An arginine in a loop of the target sits at the heart of this binding site, approached by the third hypervariable loops (CDR-H3 and CDR-L3) of both antibody chains. The target is the HTH-type transcriptional repressor CzrA from Actinomycetes, and the binder is an antibody Fv. All structures and outcomes here are computed predictions, plausible but not verified by measurement.

Target sequence: MTAARLTDEDAATYAGWFKALADPMRVRLLHLLAGELRPMTVGEITEHLPIGQSTVSHHLKTLAEVRFVLAERHGTSTRYEVNTACLDCFPAAVRAILGRP

Starting design: VH: QITLKESGPTLVKPTQTLTLTCSFSGFSLSTKGMGVGWIRQPPGKALEWLALIFWNDSKAHTTSLKTRLTISKDTSKNQVVLTMTNMDPVDTATYYCARGIYSFPRLTTFYDIWGQGTTVTVSS VL: ELVLTQPPSVSAAPGQKVTISCSGSSSDSDLLGVSWYQQLPGTAPKLLIYDNSKRPSGIPDRFSGSKSGTSATLGITGLQTGDEADYYCGTEDSFHNGTVFGGGTELTVL

In silico complex, binder last:
């Protein structure tokens, strides 16, 4: 079996993805958004989690930076949803890291 | 050979709904990573991205026109349809469809093959 | 929202090198995968560069791309009169799946 070459740039990208989910609250937040079939505001998300609105906003920024959530502005409010284009991102990343694409 | 072609009316009146069809061949929109996007260009102006539909039916629309745009696909016919409501003279442009490739792991889309474009004029 | 700024025009003589810049308006995030498109007069755009620096098959290596933080650059060496075109950069906002195009740069070969 020929090992796939993992570029330094790809390794940094995958590390960023795993770091973004290395927080139980961010995992719960992503799960909440995945269960909703509509975008949610920070306020709406905060109602479902045992953390403050500023902490939710910080978590959403972290998830958005790796494109696991997407944001859409509506005037002064922002709505968030899961990035459904990336449903297979983690399995594909793991396979690439392990040389089993 | 991969090709895309836009079809639909070339003249519409203000307030009417525009429906454009992108017919393509040489690839399947059921293939992971594939998408079809719509981009327009008003005369003498820059490209403006409108909407995208992915192989898994995930969709994106430009925020400023989201309430006016609908995008759908028929994978068995190799077609993507864009509908734009309440047309106005400022919407006069050449409309392109293009194959979008969802780049892994960058998670961004680029458009590698474009149709020739269809010019739509919105006038009384 | 992210805005990509390009110079309105650039020019250079045949055989010379030119660079075209593409600058993002947001200091909050780096540009993601940047693509570059060539639009010859009266034609549809054509992909030159994707994922910052990669060339699709059929694009000669005299076209090059690079990205640094919030800006990107298209380089064209060995300029030919057939390179006269409009050039657009494109990328996605870190918060959206939508594409943002730059305003375009008109290249004149004098």
């Amino acid at each position: 079996m020929t090992a796939a070459r993992l570029t330094d740039e790809d390794a940094a990208t995958y590390a960023g993805w795993f770091k973004a989910l290395a927080d139980p609250m961010r995992v719960r937040l992503l799960h909440l958004l995945a269960g909703e079939l509509r975008p949610m505001t920070v306020g709406e998300i905060t109602e479902h989690l045992p953390i403050g609105q500023s902490t939710v906003s910080h978590h959403l920024k972290t998830l958005a930076e790796v494109r696991f959530v997407l944001a859409e502005r509506h005037g002064t409010s922002t709505r968030y949803e899961v990035n459904t284009a990336c449903l297979d991102c983690f399995p594909a990343a793991v396979r690439a890291i392990l040389g089993r694409p | 050979q991969i090709t895309l072609k836009e079809s639909g009316p070339t003249l519409v009146k203000p307030t009417q709904t525009l429906t454009l069809t992108c017919s393509f061949s040489g690839f399947s929109l059921s293939t992971k990573g594939m998408g079809v996007g719509w981009i327009r260009q008003p005369p003498g102006k820059a490209l403006e991205w409108l909407a995208l539909i992915f192989w898994n039916d995930s969709k994106a629309h430009t925020t400023s026109l989201k309430t006016r745009l609908t995008i759908s696909k028929d994978t068995s016919k190799n077609q993507v349809v864009l509908t734009m409501t309440n047309m106005d003279p400022v919407d006069t442009a050449t409309y392109y469809c293009a194959r979008g490739i969802y780049s892994f792991p960058r998670l961004t889309t680029f458009y590698d093959i474009w149709g020739q474009g269809t010019t739509v004029t919105v006038s009384s | 929202e992210l805005v990509l700024t390009q110079p309105p025009s650039v020019s250079a003589a045949p055989g010379q090198k030119v660079t075209i810049s593409c600058s993002g308006s947001s200091s909050d995030s780096d540009l993601l995968g940047v693509s570059w498109y060539q639009q010859l007069p009266g034609t549809a755009p054509k992909l030159l560069i994707y994922d910052n620096s990669k060339r699709p098959s059929g694009i000669p290596d005299r076209f090059s791309g690079s990205k640094s933080g919030t800006s990107a650059t298209l380089g064209i060496t060995g300029l030919q009169t057939g390179d006269e075109a409009d050039y657009y950069c494109g990328t996605e906002d870190s918060f959206h799946n939508g594409t943002v195009f730059g305003g375009g740069t008109e290249l004149t070969v004098l």

Binder residues carry H: for the heavy chain or L: for the light, and target residues have no prefix. Numbering runs sequentially along each chain, without an antibody scheme. Each step applies swaps to the incumbent, the best design so far, and is judged against it.

At the start, CDR-H3 lies across target residues Tyr14, Trp17 and Cys89 and reaches Glu9 and Asp10. CDR-L3 follows the stretch from Ala64 to Ala71, which includes that central arginine, Arg67, while CDR-H2 meets Thr84 and Ala85.

## Step 1: H:Thr108 and L:His96

With H:p.Thr108Val/L:p.His96Phe, the modelled interface improves greatly. L:Phe96 keeps the histidine's backbone hydrogen bond to Arg67 and also rests against Ala71 and Arg73. H:Val108 grazes Arg67, where threonine has no steady contact. Added nonpolar contact probably helps, though this step cannot divide the credit. Both swaps are carried forward.

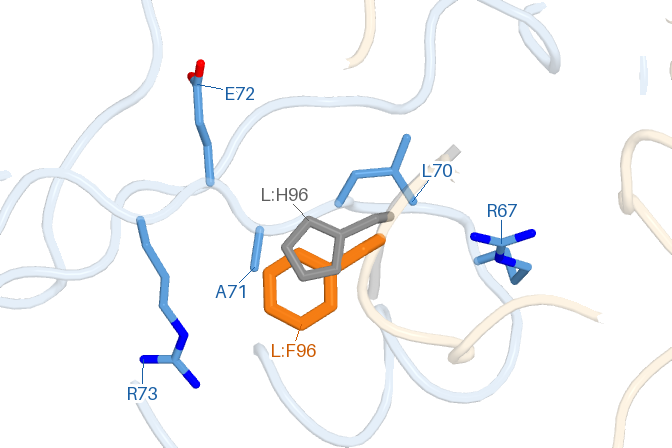
L:p.His96Phe near Arg67, Ala71 and Arg73, with the old side chain gray, the new one orange and target residues blue. The close-ups each come from a single predicted structure, whose polar contacts are dashed; the text follows the consensus of the predictions, so the two can differ.

## Step 2: L:Ser94

L:p.Ser94Arg is computed to be favorable. Serine already touches Glu65 and bonds to Arg67 through its backbone. Arginine keeps both contacts and adds a salt bridge to Glu65 and a hydrogen bond to that residue's backbone. A long, positive side chain seems to suit this acidic spot, and it joins the incumbent.

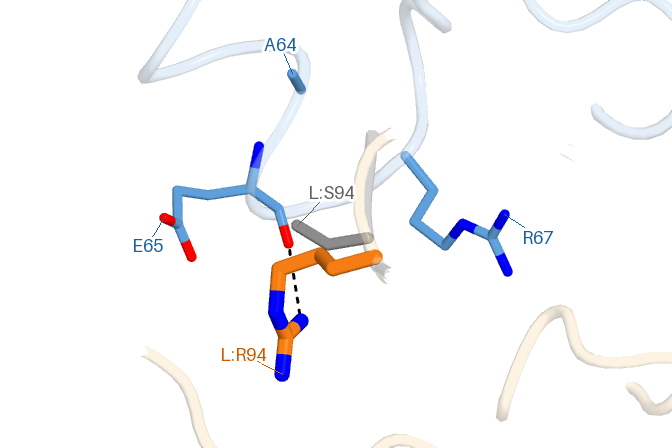
L:p.Ser94Arg beside Ala64, Glu65 and Arg67.

## Step 3: L:Phe95 and L:Phe96

Under L:p.Phe95Leu/L:p.Phe96His, the modelled interface deteriorates. The backbone hydrogen bonds survive, but L:Leu95 touches Ala71 instead of Ala64 and Glu65, and L:His96 gives up the packing against Ala71 and Arg73. New hydrogen bonds from L:Asn97 to Arg67 and Asn83 apparently fail to compensate.

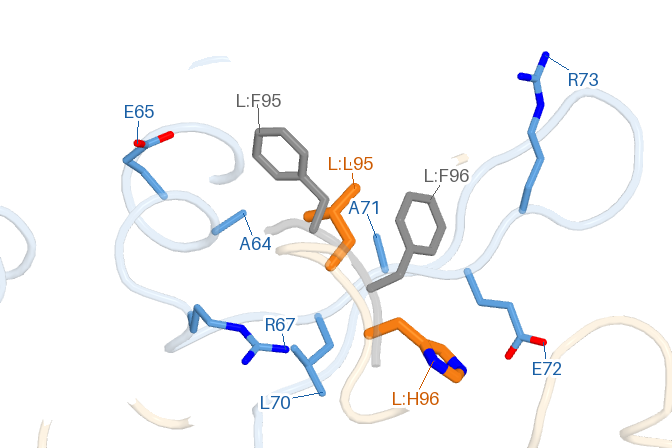
L:p.Phe95Leu/L:p.Phe96His with Ala64, Glu65, Ala71 and Arg73.

## Step 4: H:Val108 and L:Asn97

H:p.Val108Thr/L:p.Asn97Arg is computed to be strongly unfavorable. L:Arg97 stays against Leu70 and gains a salt bridge to Glu81. Meanwhile, Arg67 loses its light contact with H:Val108 and its hydrogen bond to the backbone of L:Phe96. Either swap could be responsible, but a new salt bridge evidently does not guarantee a better design.

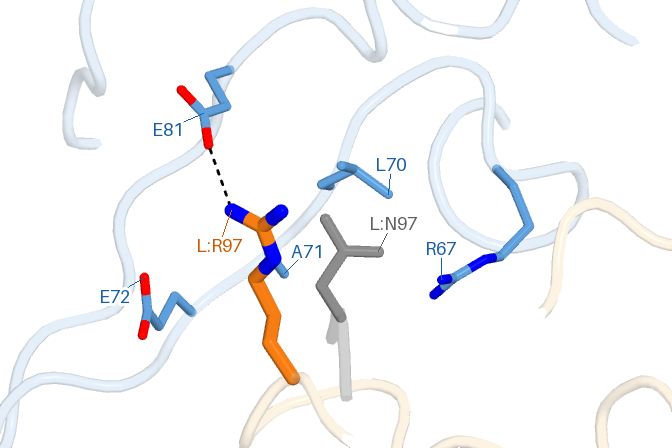
L:p.Asn97Arg with Arg67, Leu70 and Glu81.

## Step 5: H:Leu107 and L:Phe95

H:p.Leu107Gln/L:p.Phe95Leu leaves the modelled interface about level, so the incumbent stays. Glutamine keeps leucine's contacts with Trp17, Arg67 and Cys86, while adding hydrogen bonds to Trp17 and the Val66 backbone. L:Leu95 again leaves Ala64 and Glu65, H:Tyr102 loses its bond to Asn83, and H:Phe104 trades Tyr14 for Asp88. Gains and losses may cancel.

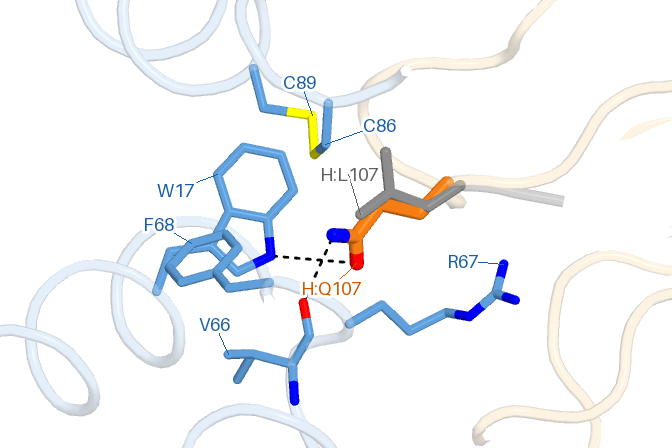
H:p.Leu107Gln among Trp17, Val66, Arg67 and Cys86.

## Step 6: H:Phe104 and L:Arg94

After H:p.Phe104His/L:p.Arg94Ser, the modelled interface deteriorates sharply. H:Phe104 nestles among Tyr14, Trp17, Cys89 and Ala92, whereas the smaller, more polar histidine only brushes Cys89. Serine forfeits the contacts with Glu65. Step 2 suggests that this reversal costs something, and uncovering the hydrophobic patch probably adds to the loss.

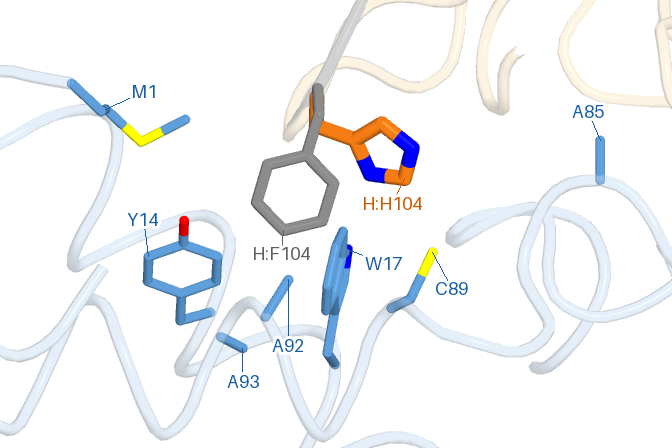
H:p.Phe104His with Tyr14, Trp17, Cys89 and Ala92.

## Step 7: H:Asn56 and L:Asn52

The pair H:p.Asn56Tyr/L:p.Asn52Pro is computed to be unfavorable. Tyrosine exchanges a hydrogen bond to the Thr84 backbone for packing against Thr84 and Ala85. In CDR-L2, proline drops a faint contact with Glu9. The cost could come from the lost bond or from proline constraining its loop.

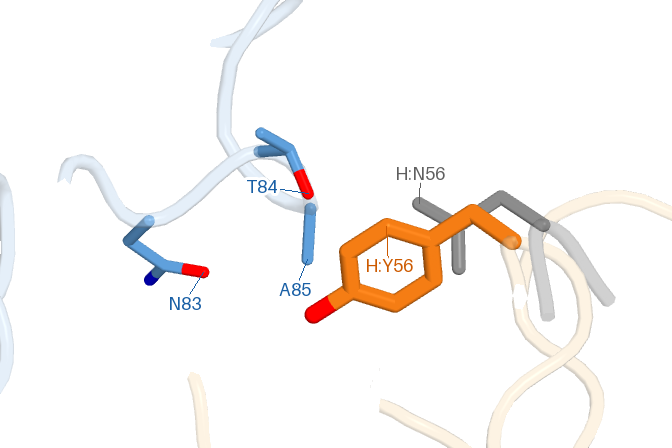
H:p.Asn56Tyr next to Asn83, Thr84 and Ala85.

## Step 8: L:Phe95

With L:p.Phe95Leu alone, the modelled interface deteriorates. The main-chain hydrogen bond with Ala71 persists, but the side chain's contact shifts from Ala64 and Glu65 to Ala71. Since no other contact changes, the ring's reach and flat face likely offer something that hydrophobicity alone cannot.

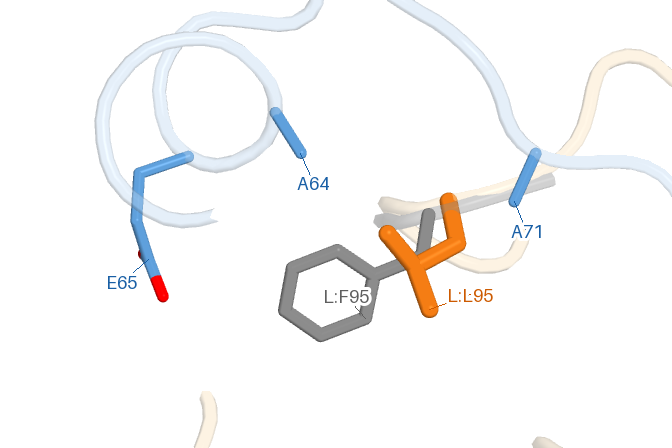
L:p.Phe95Leu with Ala64, Glu65 and Ala71.

## Step 9: L:Phe96

By itself, L:p.Phe96His is computed to be unfavorable. Histidine retains the backbone bond to Arg67 but not the packing against Ala71 and Arg73, and neighboring L:Phe95 slips from Glu65 toward Ala71. This suggests that phenylalanine supplies part of the gain in step 1.

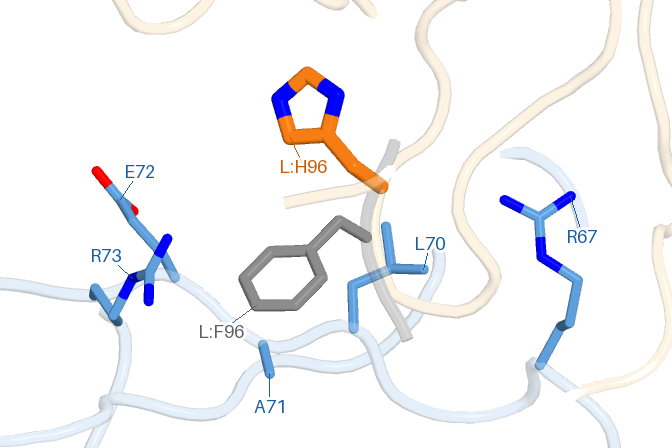
L:p.Phe96His beside Arg67, Ala71 and Arg73.

## Step 10: H:Leu107

H:p.Leu107Gln is computed to be roughly neutral and is not kept. Glutamine fits against Trp17, Arg67 and Cys86 as leucine does, and its amide finds the Val66 backbone. Losses elsewhere may offset that bond: H:Tyr102 releases Asn83, H:Phe104 leaves Tyr14, and H:Trp55 leaves Ala85.

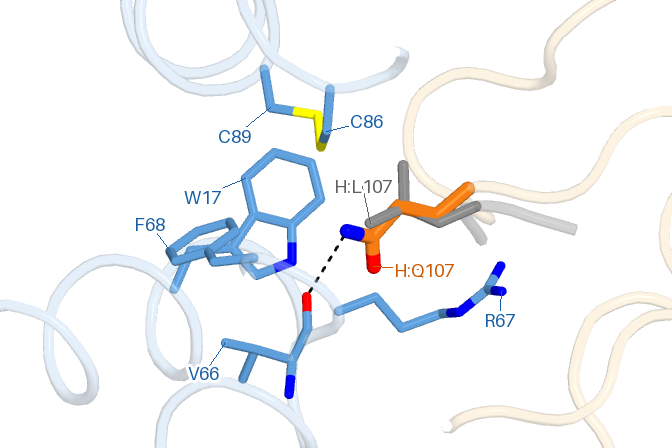
H:p.Leu107Gln with Trp17, Val66, Arg67 and Cys86.

## Step 11: H:Ser58 and H:Pro105

H:p.Ser58Asn/H:p.Pro105Ser makes the modelled interface deteriorate severely. Proline lies against Asp10, Thr13, Tyr14 and Trp17, while serine merely skims Asp10 and Thr13. Adjacent H:Phe104 also loses Tyr14 and Trp17, although H:Asn58 gains a hydrogen bond to Thr84. Proline plausibly both covers this helix and holds the loop in shape, but its effect is not isolated.

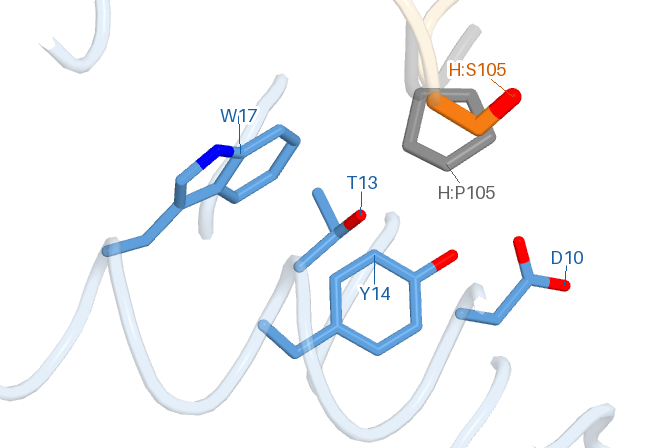
H:p.Pro105Ser facing Asp10, Thr13, Tyr14 and Trp17.

## Step 12: L:Arg94 and L:Phe96

L:p.Arg94Asp/L:p.Phe96Asp is computed to be highly unfavorable. L:Asp94 loses Glu65 entirely and keeps only a glancing contact with Arg67. L:Asp96 holds its backbone bond but no longer covers Ala71 and Arg73. Acids might look attractive near Arg67, yet Glu65 and Glu72 lie along the same stretch and may repel them.

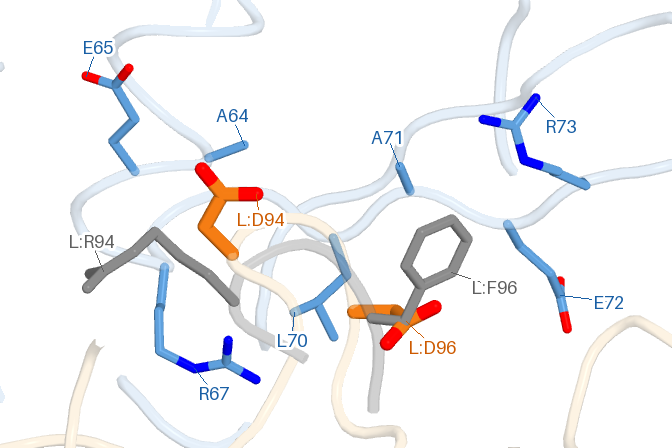
L:p.Arg94Asp/L:p.Phe96Asp with Glu65, Arg67, Glu72 and Arg73.

## Step 13: L:Phe95 and L:Phe96

With L:p.Phe95Ile/L:p.Phe96Leu, the modelled interface deteriorates greatly. L:Ile95 keeps Ala64 and the main-chain bond with Ala71 but loses Glu65. L:Leu96 keeps Ala71 but loses Arg73 and the backbone bond to Arg67. The salt bridge from L:Arg94 to Glu65 also disappears, suggesting that these branched side chains seat the loop less well than rings.

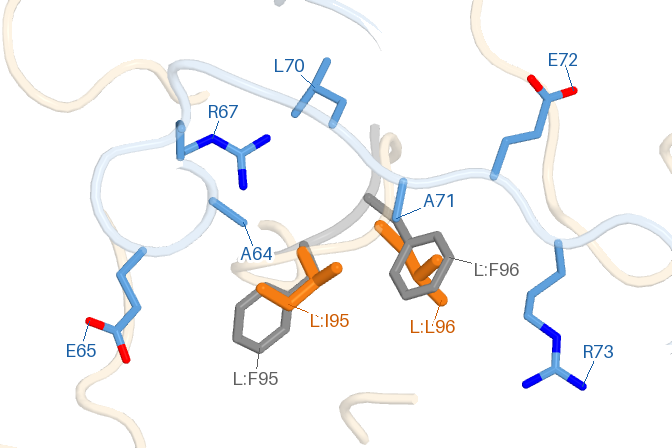
L:p.Phe95Ile/L:p.Phe96Leu near Ala64, Glu65, Arg67 and Ala71.

## Step 14: L:Asp93

The single swap L:p.Asp93Ala is computed to be strongly unfavorable. Its own contact does not explain this, since the backbone bond to Arg67 remains. Nearby, however, L:Phe95 loses Glu65 and L:Phe96 loses Ala71. The aspartate may organize CDR-L3 from within, or contribute to a negative environment for Arg67.

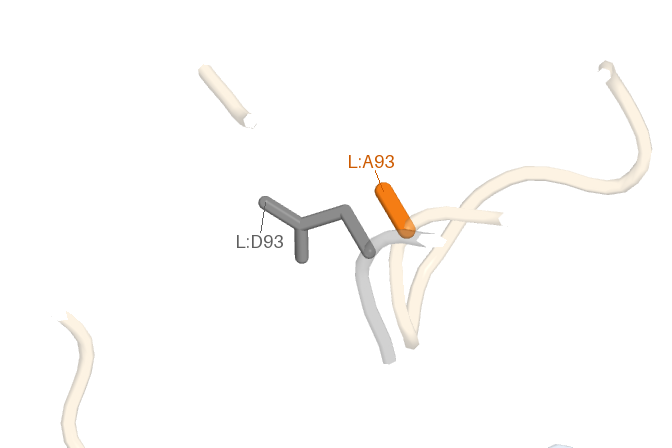
L:p.Asp93Ala, with no target residue near enough to be drawn.

## Step 15: H:Leu107 and L:Phe96

With H:p.Leu107Gln/L:p.Phe96His, the modelled interface improves, and this variant becomes the incumbent. H:Gln107 again bonds to the Val66 backbone. L:His96 gives up phenylalanine's packing but now bonds to the Ala71 backbone, a contact absent in step 9. Elsewhere, H:Trp55 moves from Ala85 to hydrogen-bond with Asp88, which loses its salt bridge to H:Lys32.

Separately, these swaps are neutral and unfavorable, so their effects do not simply add. Together they may let the loops settle where both polar side chains reach the target's backbone.

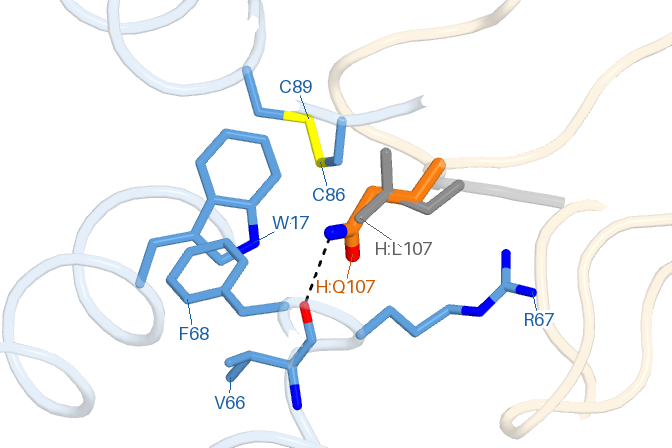
H:p.Leu107Gln alongside Trp17, Val66, Arg67 and Cys86.

## Step 16: L:Arg94 and L:His96

L:p.Arg94Trp/L:p.His96Tyr is computed to be very unfavorable. Tryptophan stays with Arg67 but abandons Glu65, and tyrosine loses the hydrogen bonds to Arg67 and Ala71. Between them, L:Phe95 loses Ala64 and its main-chain bond with Ala71. The bulkier rings may lift the loop off the target.

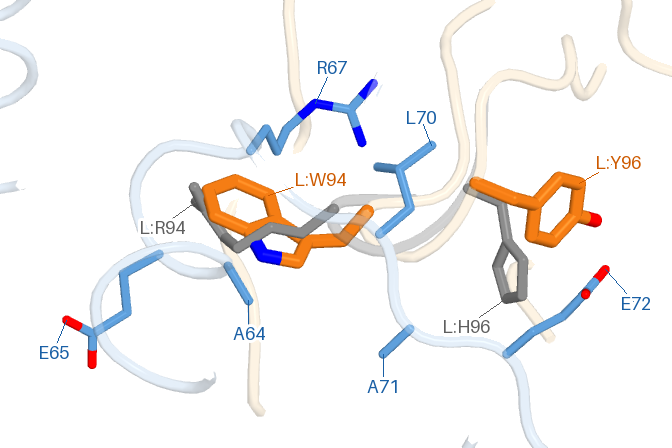
L:p.Arg94Trp/L:p.His96Tyr with Ala64, Glu65, Arg67 and Ala71.

## Step 17: L:Glu92

Under L:p.Glu92Asp, the modelled interface deteriorates. Aspartate still forms the salt bridge with Arg67, and the only contact lost is a bond from H:Ser58 to the Ala85 backbone. The contacts explain little, though a shorter side chain may meet Arg67 with poorer geometry.

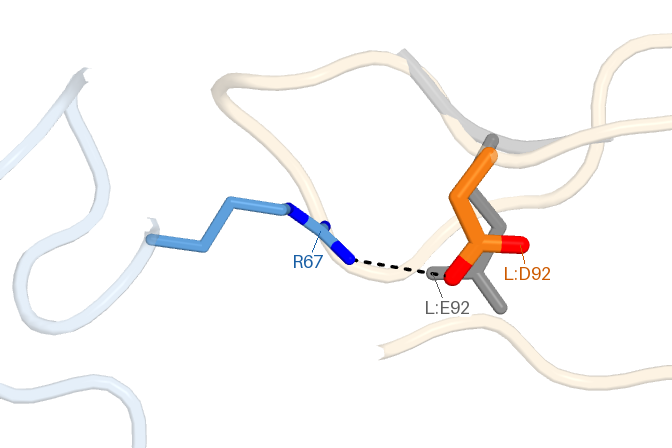
L:p.Glu92Asp beside Arg67.

## Step 18: L:Glu92

L:p.Glu92Tyr is computed to be severely unfavorable. Tyrosine makes no lasting target contact, so the salt bridge to Arg67 is gone. The backbone bond from L:Asp93 to Arg67 and the salt bridge from H:Lys66 to Glu72 go too. Read with step 17, this suggests that charge matters most here and length refines the fit.

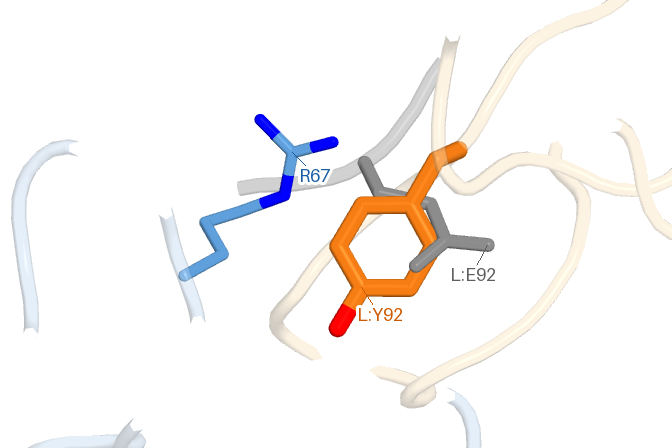
L:p.Glu92Tyr beside Arg67.

## What the target wants

The best design overall comes from step 15 and is computed to be far more favorable than the start. It carries H:p.Leu107Gln/H:p.Thr108Val/L:p.Ser94Arg, with L:His96 back as it began.

Final design: VH: QITLKESGPTLVKPTQTLTLTCSFSGFSLSTKGMGVGWIRQPPGKALEWLALIFWNDSKAHTTSLKTRLTISKDTSKNQVVLTMTNMDPVDTATYYCARGIYSFPRQVTFYDIWGQGTTVTVSS VL: ELVLTQPPSVSAAPGQKVTISCSGSSSDSDLLGVSWYQQLPGTAPKLLIYDNSKRPSGIPDRFSGSKSGTSATLGITGLQTGDEADYYCGTEDRFHNGTVFGGGTELTVL

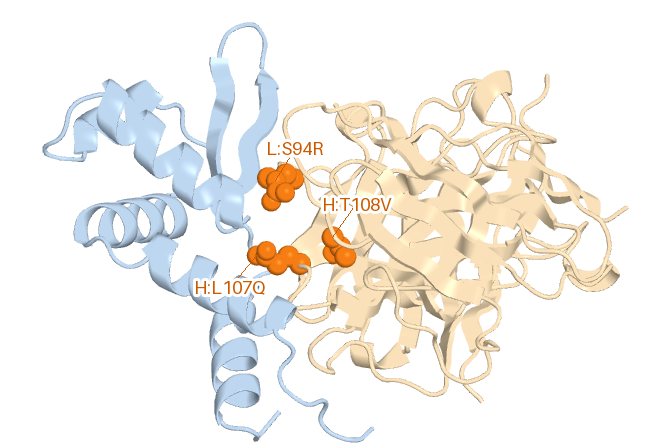
The whole final complex, with the target pale blue, the binder pale orange and side chains that differ from the start as orange spheres.

The predictions favor a binder that surrounds Arg67 and hydrogen-bonds to the target backbone on either side of it. In CDR-L3, that means a full-length acid at L:Glu92, retention of L:Asp93, a long hydrogen-bond donor at L:Arg94 facing Glu65, and an aromatic ring at L:Phe95. The preferred neighbor depends on the heavy chain: L:Phe96 goes with H:Leu107, while L:His96 with H:Gln107 does better still.

In CDR-H3, the predictions favor nonpolar rings at H:Phe104 and H:Pro105 against the target's helices, along with H:Val108, although that evidence comes only from paired swaps. H:Arg106 pairs with Glu9 and Asp10, and is never varied.

The modelled results argue against shortening or removing the acid that meets Arg67, and against replacing L:Arg94 and the ring two positions along with a pair of acids or of bulkier aromatics. They also generally disfavor aliphatic substitutes for the CDR-L3 rings. Above all, they favor judging swaps in combination, because a side chain's value here can depend on the neighboring loop.